# Designing a minibinder for a Pam3 gp18 domain protein

The target is the cyanophage baseplate Pam3 plug gp18 domain-containing protein from Vibrionaceae.

Target sequence: MKVKFSFNTYYSETRVSVTLDSVGYDIELIWLDVEELWIASVYQNGRAVTEGRVVVVDMDLFGNIPNVGKLTFEGEKPNRNNIGVDCFLFYYEVSNV

Starting binder: MKNYTVEVVPSKNPDYTAYRLTSDLGIMDFFVNKETKTILGEQKDLKTIPSKEETDEIARLFDEWLEKQ

Computed backbone of the complex, before any changes:
């Protein structure tokens, strides 16, 4: 199963709450004006699963986590205005049972 | 406010005041940091995926409402 996310990027800090494979996550994007890049953080029950990851396409935010799906940005190179336009976050379910 | 309403809703994080904007374009929650006044937009992406244009417009409405308070 593939999940596509929509973030409120009008603000430089935005968060979505989602359930992926029956586990609840909060996914946060923060735009760093000086660095001109997005950073992503993922939380489970208020605890960081990953924090402060520079957003690049085709990188799995869950890459260090065994037995979980792939959480990755895909599309054009991310900039301030294109998340949800031509650069999208996707979750790909991995059936490992 | 002809096409939207804003109401205060409970916030799990005490550092933020939570607002819910309801409009013809959709419903979105906004968290305003009590100290810094920065705004965190939160969208529950369970069953509805609005476009960026739609989320931007809803955020614009919230900014307008907030400035009038």
């Amino acid at each position: 199963m593939k999940v596509k996310f929509s973030f409120n990027t009008y603000y430089s800090e935005t968060r979505v709450s989602v359930t992926l494979d029956s586990v609840g996550y909060d996914i946060e994007l923060i735009w760093l004006d000086v660095e001109e890049l997005w950073i992503a953080s993922v939380y489970q029950n208020g605890r960081a699963v990953t924090e402060g990851r520079v957003v690049v396409v085709d990188m799995d935010l869950f890459g260090n986590i065994p037995n979980v799906g792939k959480l990755t940005f895909e599309g054009e190179k991310p900039n301030r205005n294109n998340i949800g336009v031509d650069c999208f976050l996707f979750y790909y379910e991995v059936s490992n049972v | 406010m002809k096409n939207y309403t804003v109401e205060v809703v409970p916030s799990k994080n005490p550092d933020y005041t939570a607002y819910r904007l309801t409009s013809d374009l959709g419903i979105m929650d906004f968290f305003v940091n009590k100290e810094t006044k920065t705004i965190l937009g939160e969208q529950k992406d369970l069953k509805t995926i609005p476009s960026k244009e739609e989320t931007d417009e809803i955020a614009r409405l919230f900014d307008e409402w907030l400035e009038k308070q």

All structures and outcomes here are computed rather than measured, and real binding may differ.

## Design 1: L40K

Could you say whether L40K favours binding? It is predicted to be neutral. The change puts a positive charge on the binder's fourth strand, but neither version docks convincingly, so there are no contacts to compare. The starting sequence remains the working design.

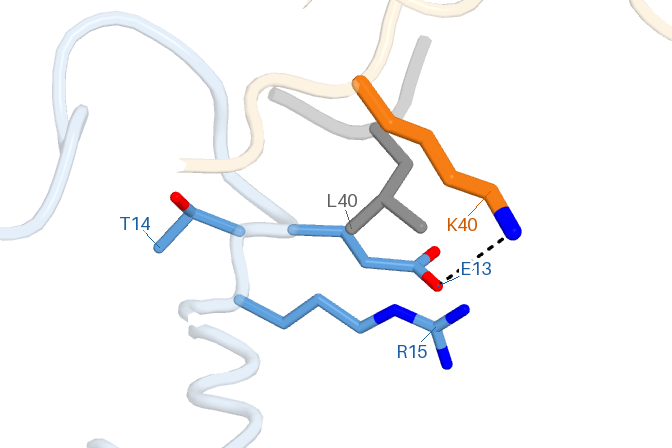
L40K near target E13, T14 and R15, with the old side chain gray, the new one orange and the target blue. Each close-up shows one of several predicted models, with close polar atoms joined by dashes; the discussion ignores those that don't recur across predictions.

## Design 2: E42N

Is E42N expected to enhance or reduce affinity? Neither. Removing a negative charge from the same strand leaves the binder's placement uncertain, and E42 stays.

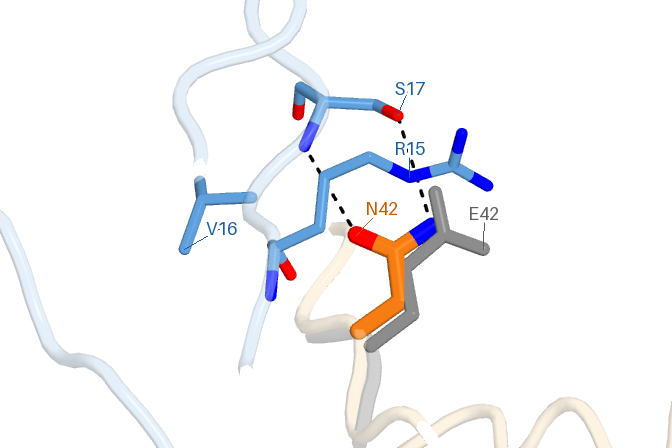
E42N with target R15, V16 and S17.

## Design 3: D56S

Does D56S bring a gain in affinity? No, predicted affinity falls. Serine is shorter than this helix aspartate and uncharged, but without a reliable pose the loss cannot be traced to a contact. D56 stays.

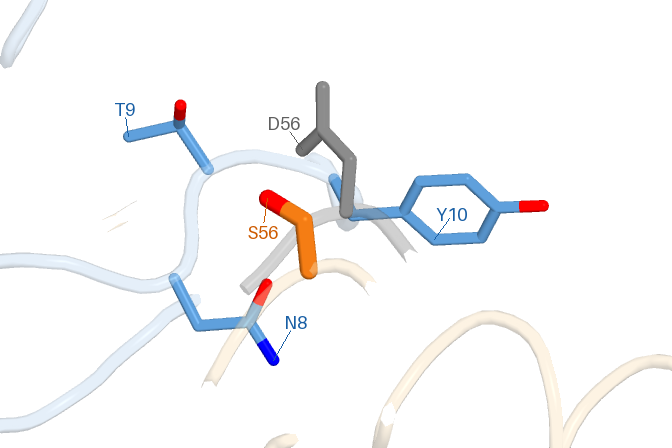
D56S with target N8, T9 and Y10.

## Design 4: T55N

True or false: the T55N variant binds less tightly than the working design? False; predicted binding is roughly equal. One polar helix residue replaces another, the binder still has no settled position, and the change is set aside.

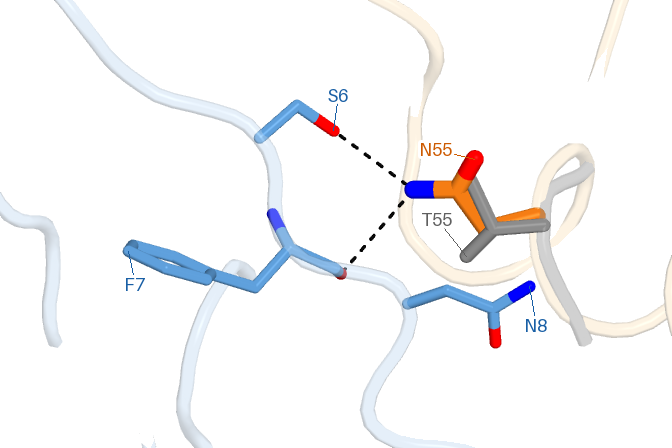
T55N with target S6, F7 and N8.

## Design 5: L40K/D63L

Is binding preserved, improved or reduced after L40K/D63L? Reduced, by prediction, so both are dropped. No dependable contacts explain this. Since L40K alone is neutral, suspicion falls on the greasy replacement for helix residue D63, or on the combination.

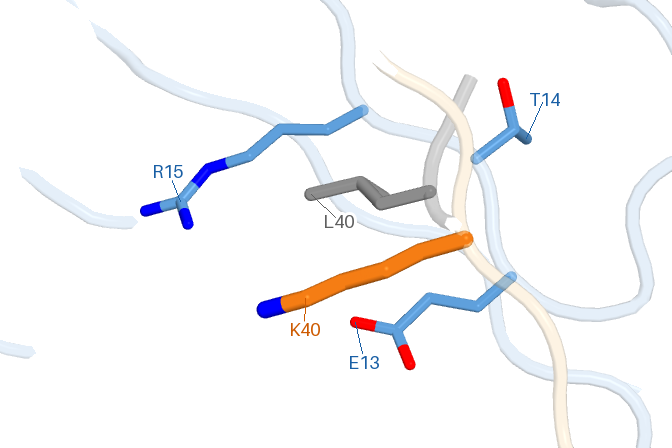
L40K with target E13, T14 and R15.

## Design 6: A59Q

What is the verdict on A59Q: tighter, looser or the same? Looser, as modelled. A long polar side chain may fit this helix position less well than a methyl group, though neither pose is firm enough to tell. A59 stays.

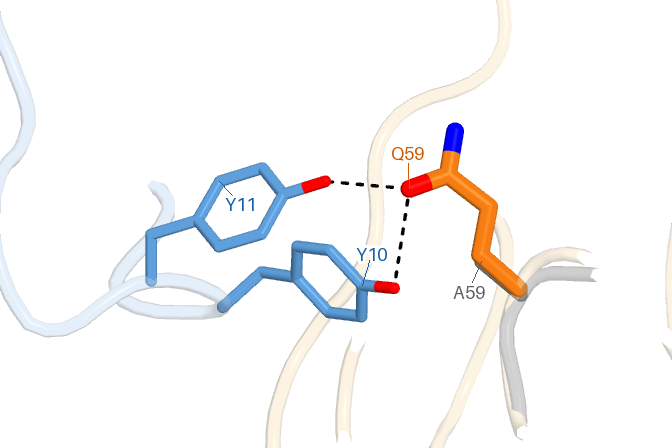
A59Q with target Y10 and Y11, the old binder laid onto the new pose.

## Design 7: D56I/R60M

Would you call D56I/R60M favourable? No, it is predicted to be unfavourable and is discarded. Charged residues one helical turn apart both become hydrophobic. The docking remains unresolved, and their effects cannot be separated.

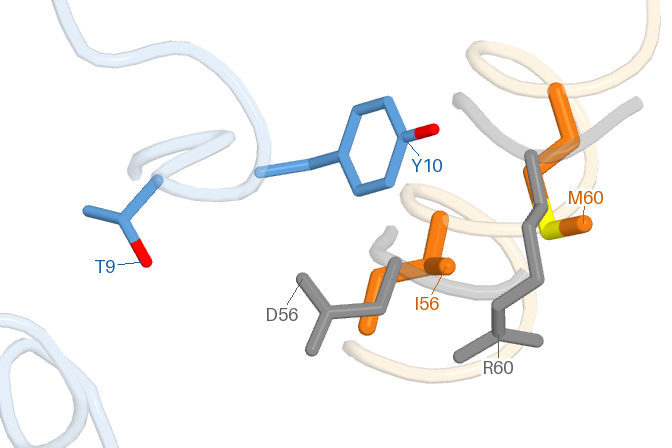
D56I/R60M with target T9 and Y10.

## Design 8: L40M

Should L40M raise or lower affinity? It is expected to do neither. Flexible methionine, like lysine before it, fails to settle the binder on the target, so L40 stays.

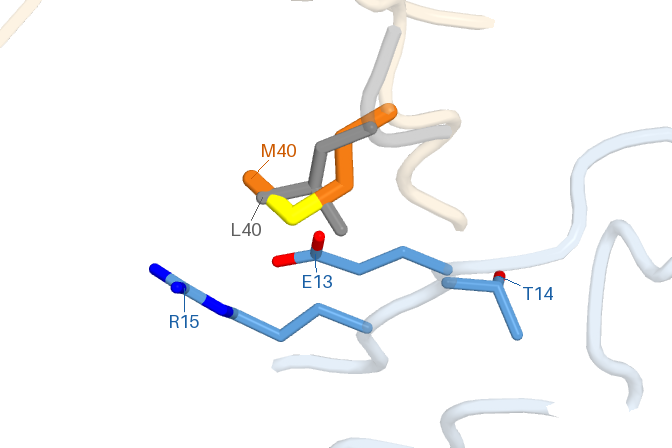
L40M with target E13, T14 and R15.

## Design 9: I39V/G41A

Is I39V/G41A a gain-of-affinity change? Yes, predicted affinity improves, and this becomes the working design.

A well-defined complex now appears. On the binder's fourth strand, V39 rests against target Y11. Binder A41 touches target N8 and forms backbone-to-backbone hydrogen bonds with target E13 and R15, pairing the two proteins strand to strand. Alanine is less flexible than glycine and may steady that pairing, while the smaller valine may fit better beside the tyrosine. Neither change can be credited alone.

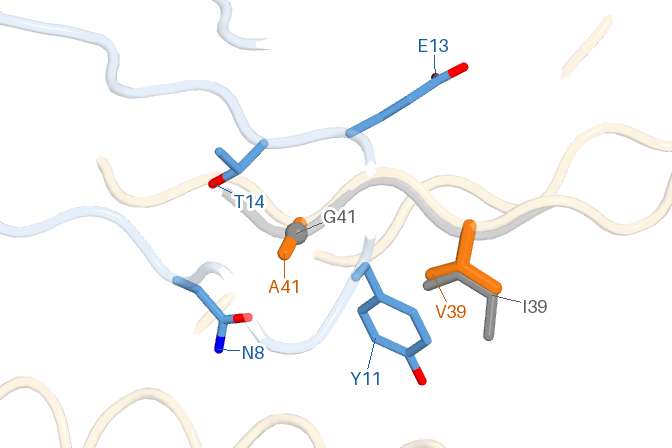
I39V/G41A with target N8, Y11, E13 and T14.

## Design 10: D45Y/D56Q

True or false: D45Y/D56Q loosens binding relative to the working design? True, according to the prediction, and the pair is dropped.

Beforehand, binder loop residue D45 only grazes target S17, while binder D56 hydrogen-bonds to the backbone of target Y10. Afterwards the pose is uncertain. The longer, neutral glutamine may miss that bond, or the bulky tyrosine may disturb the loop.

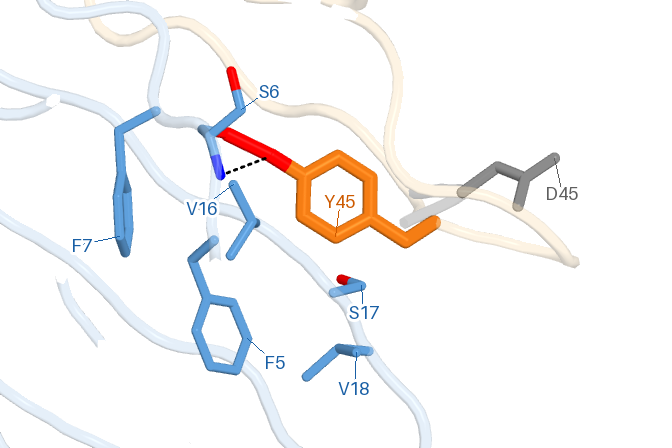
D45Y with target F5, S6, F7, V16, S17 and V18.

## Design 11: M28Q/L40I

Does M28Q/L40I preserve, improve or reduce binding? It improves modelled binding, and both changes join the working design.

On the binder's third strand, M28 merely leans on target N8, whereas Q28 hydrogen-bonds to it, amide to amide. Binder I40 lies against target E13 and R15 just as leucine does, but its branching near the backbone suits a strand. Either effect could help.

Other contacts shift too. Binder A41 reaches target Y11, binder P50 meets target S6, and binder K52 moves from target I83 and G84 to N81. Binder D63 stops packing against target Y10.

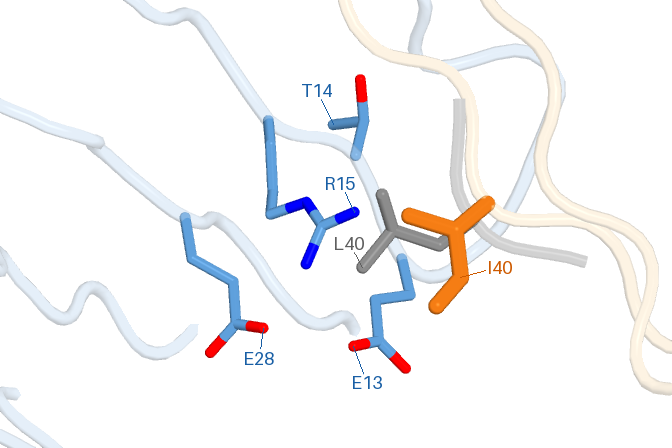
L40I with target E13, T14, R15 and E28.

## Design 12: P50L/R60Y

Tighter, looser or the same with P50L/R60Y? About the same in the model, so the working design stands.

Binder loop position 50 keeps its backbone hydrogen bond to target S6 but loses proline's packing there. In the helix, R60 lies against target Y10, while Y60 finds no lasting partner. Binder D56 also loses its packing with Y10, and binder K52 its hydrogen bond to target T9. The contacts do not explain why these losses are tolerated.

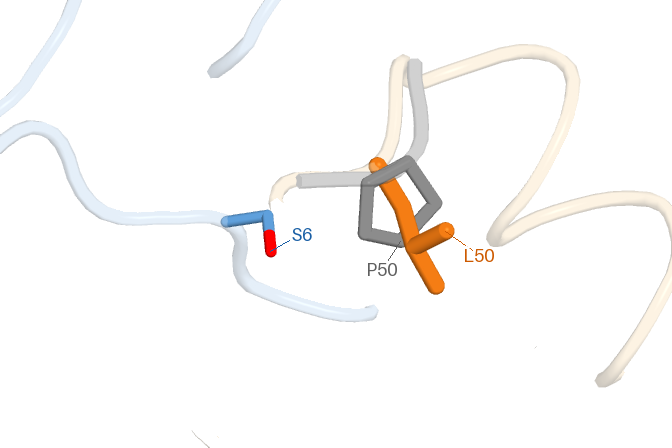
P50L with target S6.

## Design 13: I40Y/D63I

Could you say whether I40Y/D63I helps? No, it is predicted to be strongly unfavourable and is discarded.

The binder no longer docks reliably. Tyrosine may be too bulky where binder I40 meets target E13 and R15, and isoleucine's side chain cannot make binder D63's hydrogen bond to target Y11. Both designs with a hydrophobic residue at 63 fare worse, but each carries a second change.

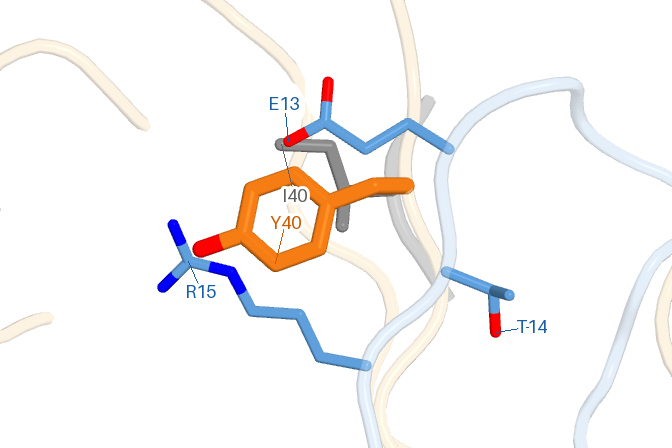
I40Y with target E13, T14 and R15.

## Design 14: F31L/A41D

Is F31L/A41D expected to enhance or reduce affinity? It is expected to reduce it sharply, and neither change is kept.

Binder position 31, on the third strand, goes from no stable contact to brushing target R15. Binder D41 keeps the backbone pairing with R15 and makes side-chain hydrogen bonds to target N8 and T14, but loses alanine's packing against target Y11. Nearby, binder Q43 gains contact with target V16 and binder D45 pairs with the backbone of target S17, while binder E42 and K44 let go of S17. Binder K52 leaves target N81.

The new bonds may not repay the cost of confining a charge at the interface. Losing phenylalanine might also weaken the binder's own fold.

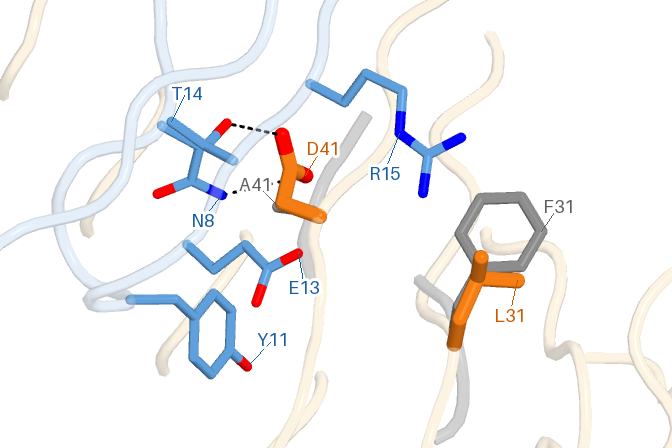
F31L/A41D with target N8, Y11, E13, T14 and R15.

## Design 15: K44I/D56E

Does K44I/D56E gain affinity? No, predicted affinity drops steeply, and the working design is unchanged.

Binder K44, in a loop, packs against target S17, and binder D56 against target Y10; with the changes, no clear pose remains. Glutamate keeps the charge at 56, so length may matter there, although K44I could equally be responsible.

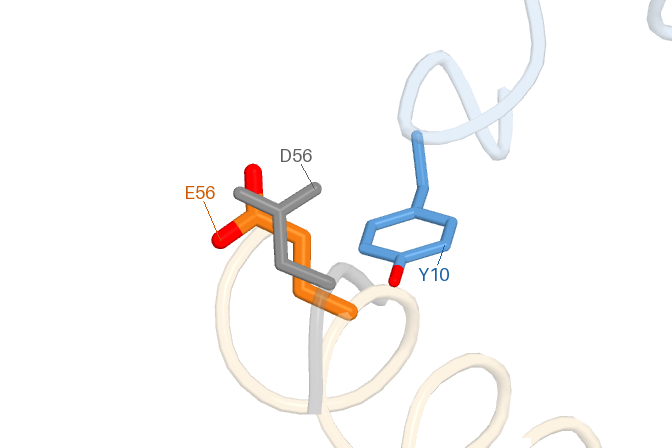
D56E with target Y10.

## Design 16: T55N

True or false: T55N makes the current working design bind less tightly? False; it is predicted to bind much more tightly, and the change is kept.

Binder T55 packs against target N8 and hydrogen-bonds to it through the backbone. N55 retains both interactions and adds hydrogen bonds to target S6 and the backbone of target F7, while binder P50 gives up its packing with S6. Asparagine's amide can both donate and accept hydrogen bonds, which suits this polar stretch.

The same change is neutral in the starting sequence. It probably pays off only once the binder is seated with its helix beside these partners.

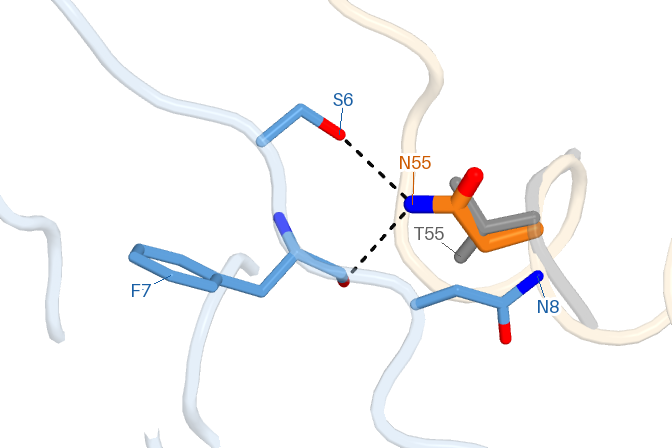
T55N with target S6, F7 and N8.

## Design 17: F31Q/I58D

Is binding preserved, improved or reduced after F31Q/I58D? Greatly reduced, by prediction, so both are dropped.

Binder position 31 only skims target R15 before and after, and helix position 58 loses a faint contact with target N8. Binder E42 loses its hydrogen bond to target S17. Small gains elsewhere, including binder D63 bonding to target Y10, do not compensate. With so little direct contact at either changed site, the likelier cause is that polar residues replace hydrophobic ones that support the binder's fold.

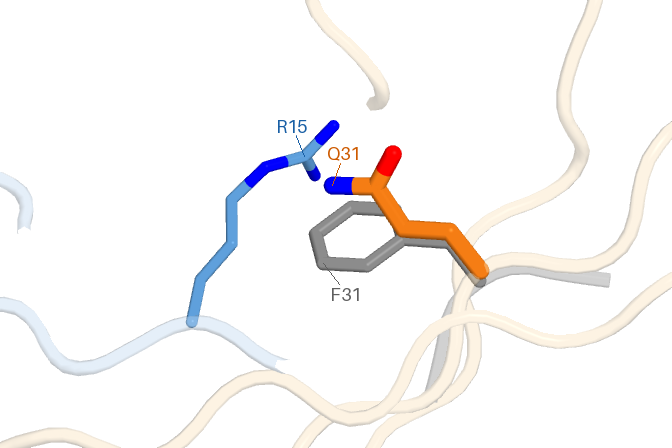
F31Q with target R15.

## What this target wants

The best design carries M28Q/I39V/L40I/G41A/T55N. It has a confidently modelled interface and is predicted to bind far better than the start.

Final binder: MKNYTVEVVPSKNPDYTAYRLTSDLGIQDFFVNKETKTVIAEQKDLKTIPSKEENDEIARLFDEWLEKQ

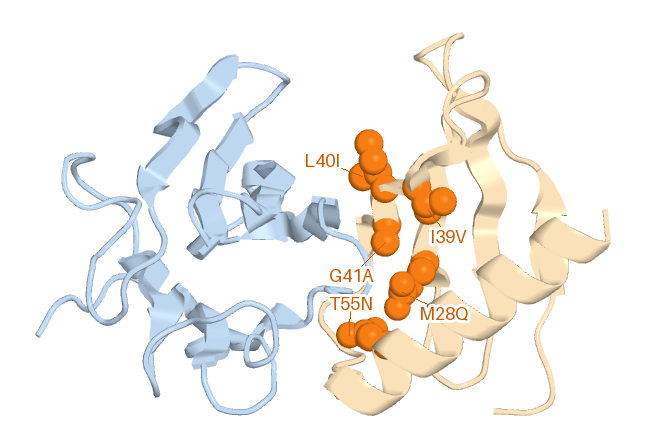
The final complex, with the target pale blue, the binder pale orange and the side chains that differ from the start as orange spheres.

The predictions favour a binder strand that pairs through A41 and Q43 with the target backbone from T14 to S17. Compact hydrophobic side chains suit binder positions 39 to 41. Binder E42 adds a salt bridge to target R15 and a hydrogen bond to target S17, and binder L46 covers the hydrophobic target residues V3, F5 and V18.

The target stretch from S6 to N8 favours amides: asparagine at binder position 55, the clearest single gain, and probably glutamine at 28. Target Y10 and Y11 offer rings to pack against, met by binder F30, V39, A41, D56, A59 and R60, with binder D63 hydrogen-bonding to Y11.

The predictions argue against replacing binder D56 or putting glutamine at 59. More tentatively, because these changes come in pairs, they disfavour an aromatic ring at 40, a charge at 41, hydrophobic residues at 44 or 63, and the loss of F31 or I58.